Engineer: This site on a DUF742 domain-containing protein from Pseudomonas mixes exposed hydrophobic side chains with charged ones, so a nanobody must cover greasy surface without stranding charges away from water. Numbering is sequential along each chain, not by an antibody scheme.

Target: MSHEHQRIDLAILRIVRRLCSSRPRKLTFGQIYIELVRACTSLPAIPVCVTTVDTMVREGLLTSAKVLEPDLSFPYTQHLISGLTEIGAASLADQRVTCSR

Starting nanobody: QVQLQESGGGLVQPGGSLRLSCAASGFTLDNFYMSWVRQAPGEGREWVSGIFIEVGQKDYADSVKGRFTIARDNVKNTLYLLMDSLKSDDTAVYYCAKILGSSDEEENGFSTSWGQGTQVTVSS

This is the structural model for those sequences.
């Protein structure tokens, strides 16, 4: 894992908090990724970003309402993200860093 | 209603180039992930490239990196695949696909629409 992967973790946490704060909702990877591109001046390739979200679910930082299997038109596992876990929220409160370097 | 029409395929020699087009009707190219998928004779379908239309970020299968370029023209409502340095292994029917995976809450975030395909044959 690179340092960029960890910084993207914080940006993802911030985006998920922002997008889910106004009402309950489930976020696709595409919705998160569009916000990452807008927020970060240097962003890893799409496979790294989608894998980071999957890793964050497995590490207990993000709540996944559903796993979406890879298919022929989008070859990556993604999640419908419903929010931050308590650990995810605590990680964000501890740090205020964007993707920018 | 969403409709996709591929064109631009043909017969080329190894090392040659082609530009595939995917004309879209029934929607505007925005807020979607679109992709190119190919199927070689006797093979399953293989994802080739995709693009998040709204932000222009692109992705490629390892087998085509550096040789293929995905691009969009929102004025013409058309997705392109620019194919250079073609090899016999690139022989396939090429399809474009549209995914509604950017929708807010849909369980079928990957409700896929497909075109009819366009044949690319790379032969010496």
């Amino acid at each position: 894992m690179s340092h960029e992967h960890q910084r993207i973790d914080l940006a993802i946490l911030r985006i998920v908090r922002r997008l889910c704060s106004s009402r309950p909702r489930k976020l696709t990877f595409g919705q998160i990724y569009i916000e990452l591109v807008r927020a970060c001046t240097s962003l890893p390739a799409i496979p790294v970003c989608v894998t980071t979200v999957d890793t964050m679910v497995r590490e207990g930082l993000l709540t996944s309402a559903k796993v979406l299997e890879p298919d022929l038109s989008f070859p990556y596992t993604q999640h419908l993200i419903s929010g931050l876990t308590e650990i995810g929220a605590a990680s964000l409160a501890d740090q205020r860093v964007t993707c920018s370097r | 209603q969403v409709q996709l029409q591929e064109s631009g395929g043909g017969l080329v020699q190894p090392g040659g180039s082609l530009r595939l087009s995917c004309a879209a009707s029934g929607f505007t190219l925005d807020n979607f992930y679109m992709s190119w998928v190919r199927q070689a004779p006797g093979e399953g379908r293989e994802w080739v490239s995709g693009i998040f239309i709204e932000v222009g970020q692109k992705d490629y299968a390892d087998s085509v990196k550096g040789r293929f370029t995905i691009a969009r023209d929102n004025v013409k409502n058309t997705l392109y695949l620019l194919m250079d340095s073609l090899k016999s292994d690139d022989t396939a029917v090429y399809y474009c696909a549209k995914i509604l995976g950017s929708s807010d809450e849909e369980e079928n975030g990957f409700s896929t629409s497909w075109g009819q395909g366009t044949q690319v044959t790379v032969s010496s």

Analyst: Every structure and outcome here is predicted, and none is measured. Binder CDR2 lies against the target helix bearing Tyr33 and Ile34, while the framework, CDR1 and CDR3 surround the target loop from Leu72 to Pro75.

Engineer: In the binder, what comes of phenylalanine 52 to valine, serine 102 to aspartate and phenylalanine 110 to tyrosine?

Analyst: Predicted affinity falls sharply. Phe52 nestles among target Phe29, Gly30, Tyr33, Ile46 and Phe74, and Phe110 meets target Leu68 and Gln78. Valine may leave a hollow, but the variant has no reliable placement to confirm it.

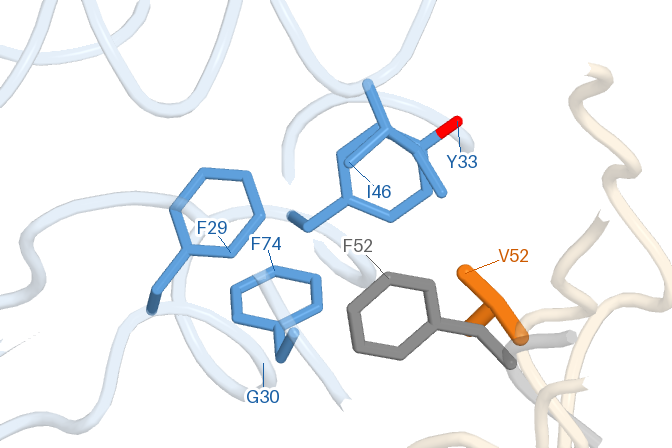
Phenylalanine 52 to valine, with the old side chain gray, the new one orange, and target Phe29, Gly30, Tyr33, Ile46 and Phe74 blue. Dashes in these pictures mark polar contacts in a single prediction; the text counts only contacts that most of the models share.

Engineer: What about tyrosine 33 to lysine, glutamate 54 to valine and phenylalanine 110 to aspartate?

Analyst: These are predicted to diminish binding greatly. Binder Tyr33 rests on target Phe74, and Glu54 forms a salt bridge with target Arg38. The new contacts are uncertain, but lysine has no ring and valine no charge.

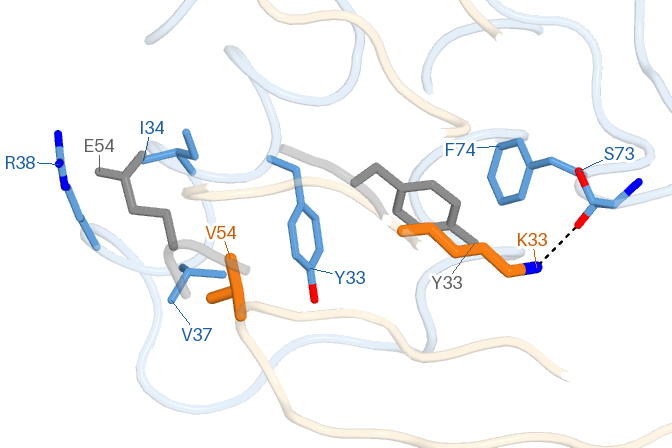
Tyrosine 33 to lysine and glutamate 54 to valine, near target Ile34, Arg38 and Phe74.

Engineer: And lysine 58 to phenylalanine with glutamate 106 to phenylalanine?

Analyst: Predicted affinity falls steeply. The original residues only graze target Ile46 and Leu80, respectively, and the variant cannot be placed confidently, so contacts don't explain it.

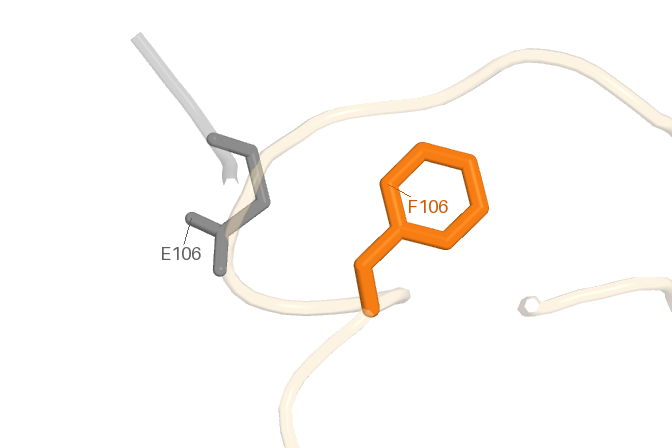
Glutamate 106 to phenylalanine, overlaid on the earlier pose, with no target residue close enough to draw.

Engineer: Phenylalanine 52 to leucine with aspartate 104 to tryptophan?

Analyst: The pair is predicted to diminish binding severely. Leucine lacks Phe52's flat face, and tryptophan cannot keep Asp104's salt bridge to target Arg25. With the new geometry unresolved, either could be responsible.

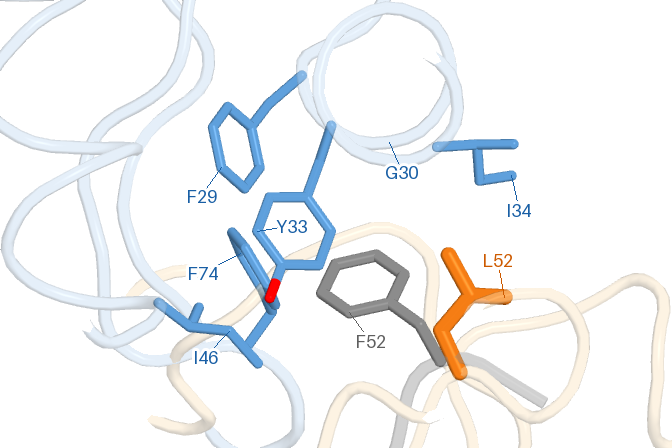
Phenylalanine 52 to leucine, overlaid on the earlier pose, among target Tyr33, Ile46 and Phe74.

Engineer: How do phenylalanine 52 to tyrosine, glutamate 54 to methionine and glutamate 106 to asparagine fare?

Analyst: Predicted affinity falls, and no dependable pose emerges. Methionine gives up the charge pairing with target Arg38, and tyrosine's hydroxyl may fit poorly in Phe52's hydrophobic surroundings.

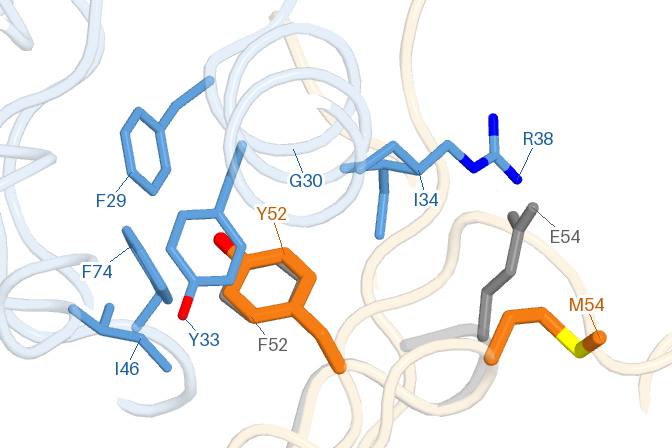
Phenylalanine 52 to tyrosine and glutamate 54 to methionine, near target Tyr33, Arg38 and Phe74.

Engineer: Valine 55 to isoleucine, lysine 58 to valine and glycine 101 to asparagine?

Analyst: Predicted affinity holds about level, so the start remains the incumbent. Ile55 covers target Tyr33, Ile34 and Val37 as valine does. Position 101 trades a backbone hydrogen bond to target Thr28 for contact with target Gly30, while Glu54 slips off target Ile34.

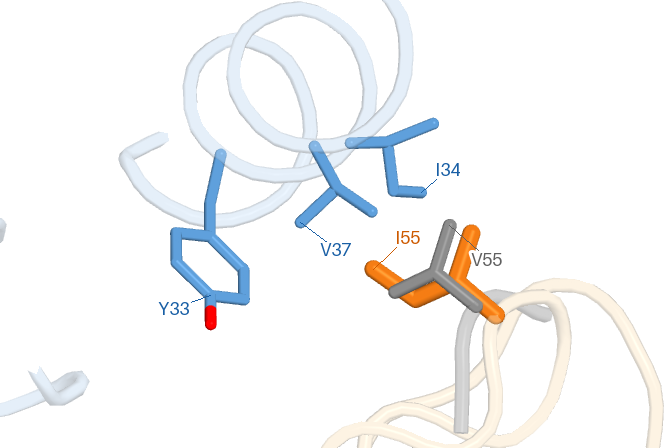
Valine 55 to isoleucine beside target Tyr33, Ile34 and Val37.

Engineer: What of serine 35 to asparagine, serine 102 to tryptophan and phenylalanine 110 to isoleucine?

Analyst: Predicted affinity falls a long way. Ser35 hydrogen-bonds to the backbone of target Ser73, and Ser102 brushes target Thr28 and Gln31. Larger side chains might crowd both spots, though the pose is uncertain and Ile110 may contribute.

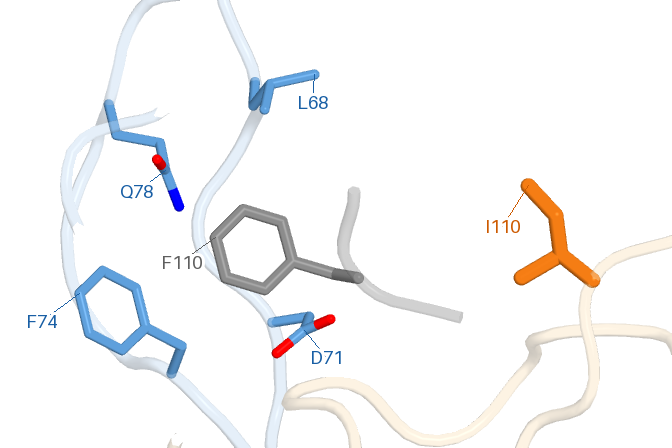
Phenylalanine 110 to isoleucine, overlaid on the earlier pose, near target Leu68, Asp71, Phe74 and Gln78.

Engineer: Valine 55 to aspartate with isoleucine 99 to valine?

Analyst: This trial is predicted to diminish binding. Val55 lies on target Tyr33, Ile34 and Val37, and Ile99 on target Ser73 and Phe74. The new contacts are unclear, but burying a carboxylate against that hydrophobic helix is plausibly costly.

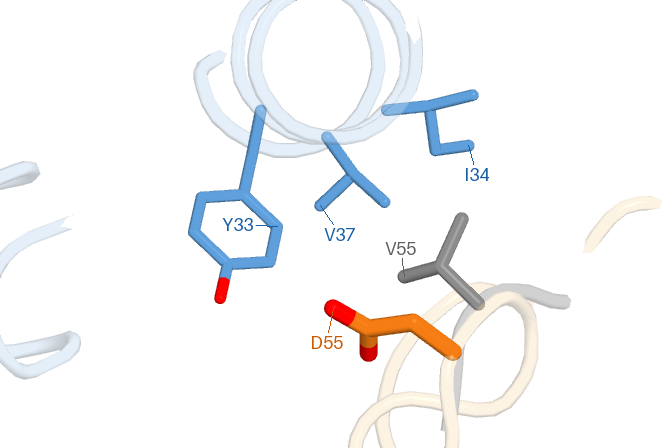
Valine 55 to aspartate beside target Tyr33, Ile34 and Val37.

Engineer: And glycine 56 to asparagine, isoleucine 99 to valine and phenylalanine 110 to arginine?

Analyst: Predicted affinity rises, making this the incumbent. The contacts don't explain why: Asn56 has no steady partner, Val99 keeps target Ser73 but loses Phe74, and position 110 leaves target Leu68 and Gln78 to sit near the like charge of target Lys66.

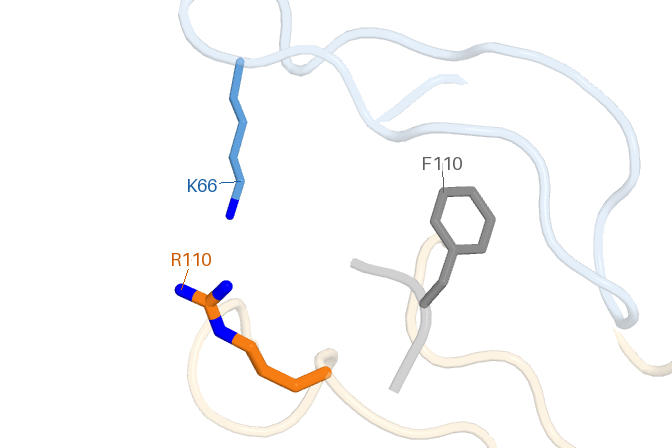
Phenylalanine 110 to arginine near target Lys66, with the old binder overlaid on the new pose.

Engineer: Serine 35 to histidine, phenylalanine 52 to glutamine and serine 103 to threonine?

Analyst: Together they are predicted to diminish binding greatly. No trustworthy placement results, but histidine may disrupt Ser35's hydrogen bond to target Ser73, and polar glutamine seems a poor substitute for a ring among hydrophobic neighbours.

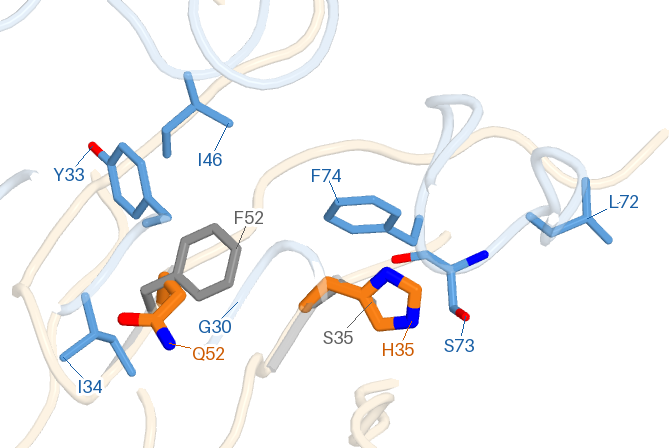
Phenylalanine 52 to glutamine and serine 35 to histidine, overlaid on the earlier pose, near target Tyr33, Ser73 and Phe74.

Engineer: What about tyrosine 33 to asparagine, serine 102 to threonine and glutamate 106 to aspartate?

Analyst: Predicted affinity falls sharply, leaving the pose in doubt. Ser102 and Glu106 have little contact in the incumbent, so losing the ring against target Phe74 is a likely cause, though not an isolated one.

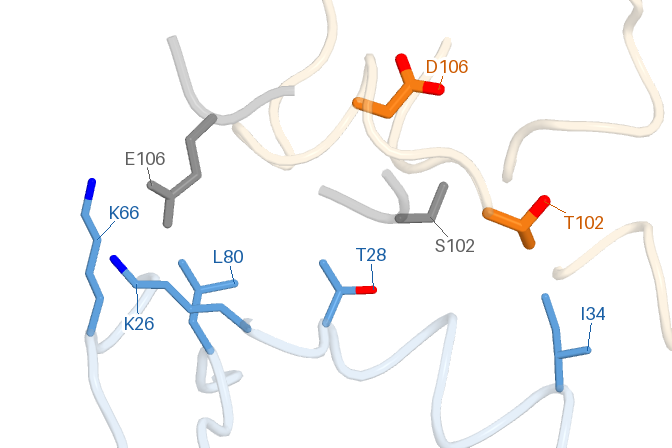
Serine 102 to threonine and glutamate 106 to aspartate, overlaid on the earlier pose, with target Lys26, Thr28, Lys66 and Leu80.

Engineer: Glutamine 57 to phenylalanine, glycine 101 to glutamine and threonine 112 to leucine?

Analyst: A large fall in predicted affinity follows. In the incumbent, Gln57 hydrogen-bonds to target Tyr33 and Thr112 to target Ser73. The new arrangement is unsettled, but neither replacement side chain can form such bonds.

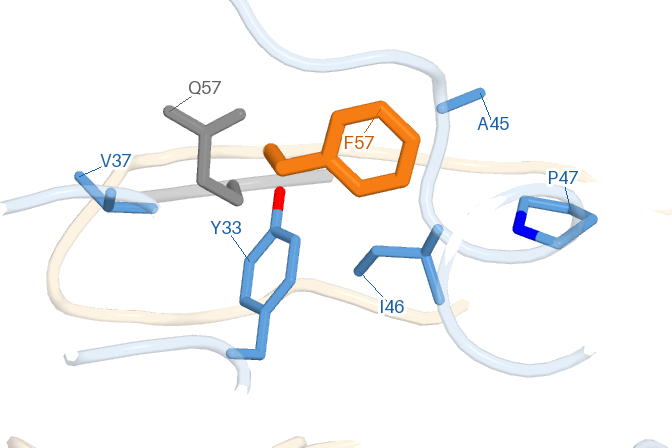
Glutamine 57 to phenylalanine near target Tyr33, Val37, Ile46 and Pro47.

Engineer: Tyrosine 33 to valine with valine 55 to methionine?

Analyst: These substitutions are predicted to diminish binding severely. Valine may not reach target Phe74 as the ring does, and methionine may be too long for Val55's place on target Ile34 and Val37. No firm pose tests either idea.

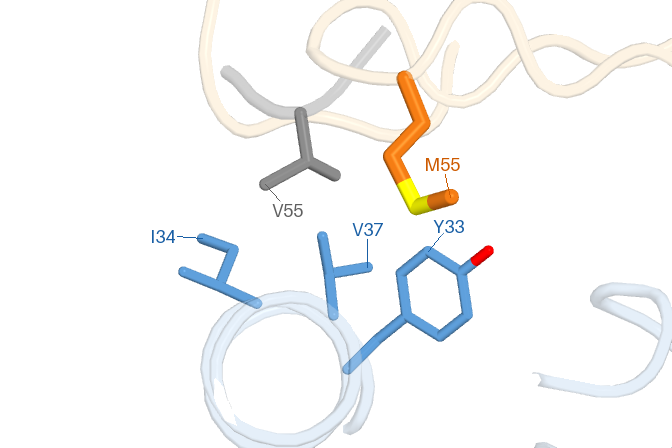
Valine 55 to methionine beside target Tyr33, Ile34 and Val37.

Engineer: What of glycine 101 to tyrosine and aspartate 104 to glutamate?

Analyst: They are predicted to boost binding, and both join the incumbent. Where glycine only skims the surface, Tyr101 lies against target Gly30 and Ile34, its backbone hydrogen-bonding to target Thr28. Position 104 exchanges a hydrogen bond with target Gln31 for a salt bridge with target Arg23. Elsewhere, Glu107 pairs with target Lys26 and Arg110 with target Asp71. Added burial and charge pairing may both help.

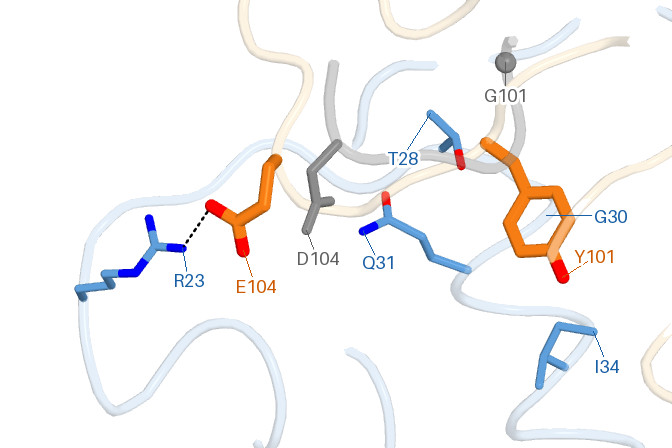
Glycine 101 to tyrosine and aspartate 104 to glutamate near target Arg23, Thr28, Gly30 and Ile34, with the old binder overlaid on the new pose.

Engineer: Tyrosine 33 to phenylalanine, glutamine 57 to alanine and glutamate 105 to threonine?

Analyst: Predicted affinity rises, and all three are carried forward. Phe33 keeps target Phe74 and adds Tyr76, perhaps fitting better without the hydroxyl. Ala57 retains target Tyr33 but not Val37, and position 105 still has no steady partner. Binder Ser35, Val99 and Ser102 gain packing against target Ser73, Phe74 and Gln31, respectively, while Phe52 loses target Phe29 and Asp59 loses target Ile46. No single substitution can take the credit.

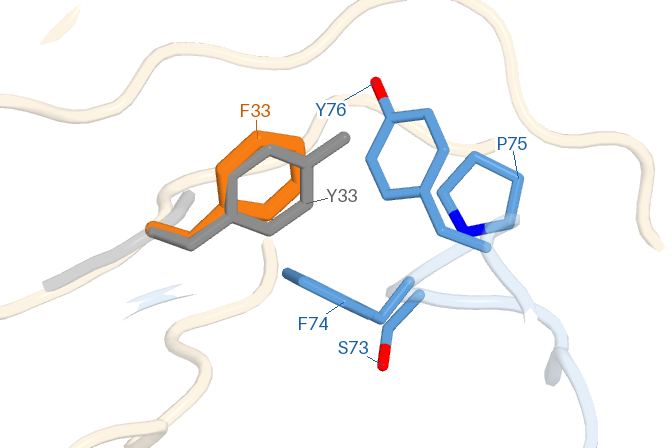
Tyrosine 33 to phenylalanine beside target Ser73, Phe74, Pro75 and Tyr76.

Engineer: And lysine 58 to serine with serine 103 to threonine?

Analyst: Predicted affinity is essentially unchanged, so the incumbent stays. Position 58 still grazes target Ile46, and position 103 loses its faint touch on target Gln31. Phe52 regains target Phe29 as Ser102 loses its packing against target Gln31.

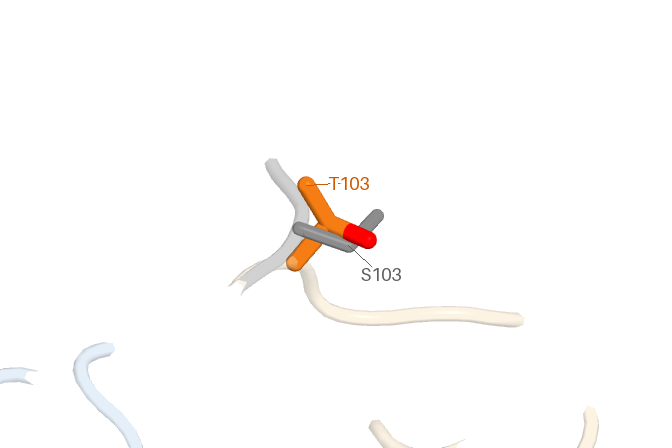
Serine 103 to threonine, with no target residue close enough to draw.

Engineer: Asparagine 31 to aspartate with serine 103 to threonine?

Analyst: Predicted binding stays about the same, and neither is kept. Phe52 again picks up target Phe29, but neither new residue steadily touches the target, which may be why they matter little.

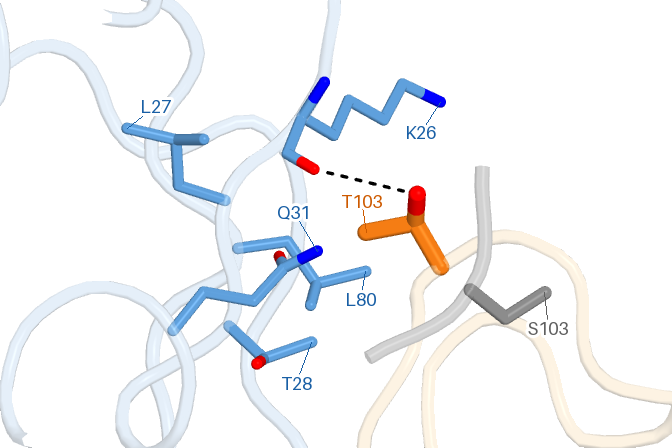
Serine 103 to threonine with target Lys26, Thr28, Gln31 and Leu80.

Engineer: Which design comes out best?

Analyst: The incumbent, with predicted affinity far above the start: QVQLQESGGGLVQPGGSLRLSCAASGFTLDNFFMSWVRQAPGEGREWVSGIFIEVNAKDYADSVKGRFTIARDNVKNTLYLLMDSLKSDDTAVYYCAKVLYSSETEENGRSTSWGQGTQVTVSS

It carries Phe33, Asn56, Ala57, Val99, Tyr101, Glu104, Thr105 and Arg110, and its interface is modelled with confidence.

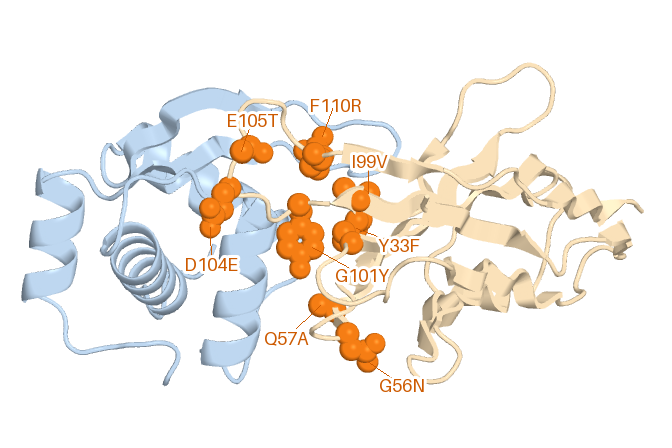
The whole final complex, target pale blue and binder pale orange, with side chains that differ from the start as orange spheres.

Engineer: So what does this target want from a binder?

Analyst: The predictions favor an aromatic centre: Phe52 between the target's helix and its Phe74, Phe33 against target Phe74 and Tyr76, and Tyr101 over target Gly30 and Ile34. A branched hydrophobic residue, valine or isoleucine, suits binder position 55.

Around target Ser73, they favor small hydrogen-bonding side chains, binder Ser35 and Thr112, with framework Arg45, Trp47 and Trp114 enclosing that loop and binder Asp59 bonding to target Tyr76. Complementary charges complete the interface: binder Glu54, Glu104 and Arg110 face target Arg38, Arg23 and Asp71, respectively.

They disfavor designs that replace binder Phe52, remove the ring at 33, enlarge Ser35, neutralize Glu54, or put aspartate or methionine at 55. Each of those changes comes bundled with others, so the individual warnings remain inferences.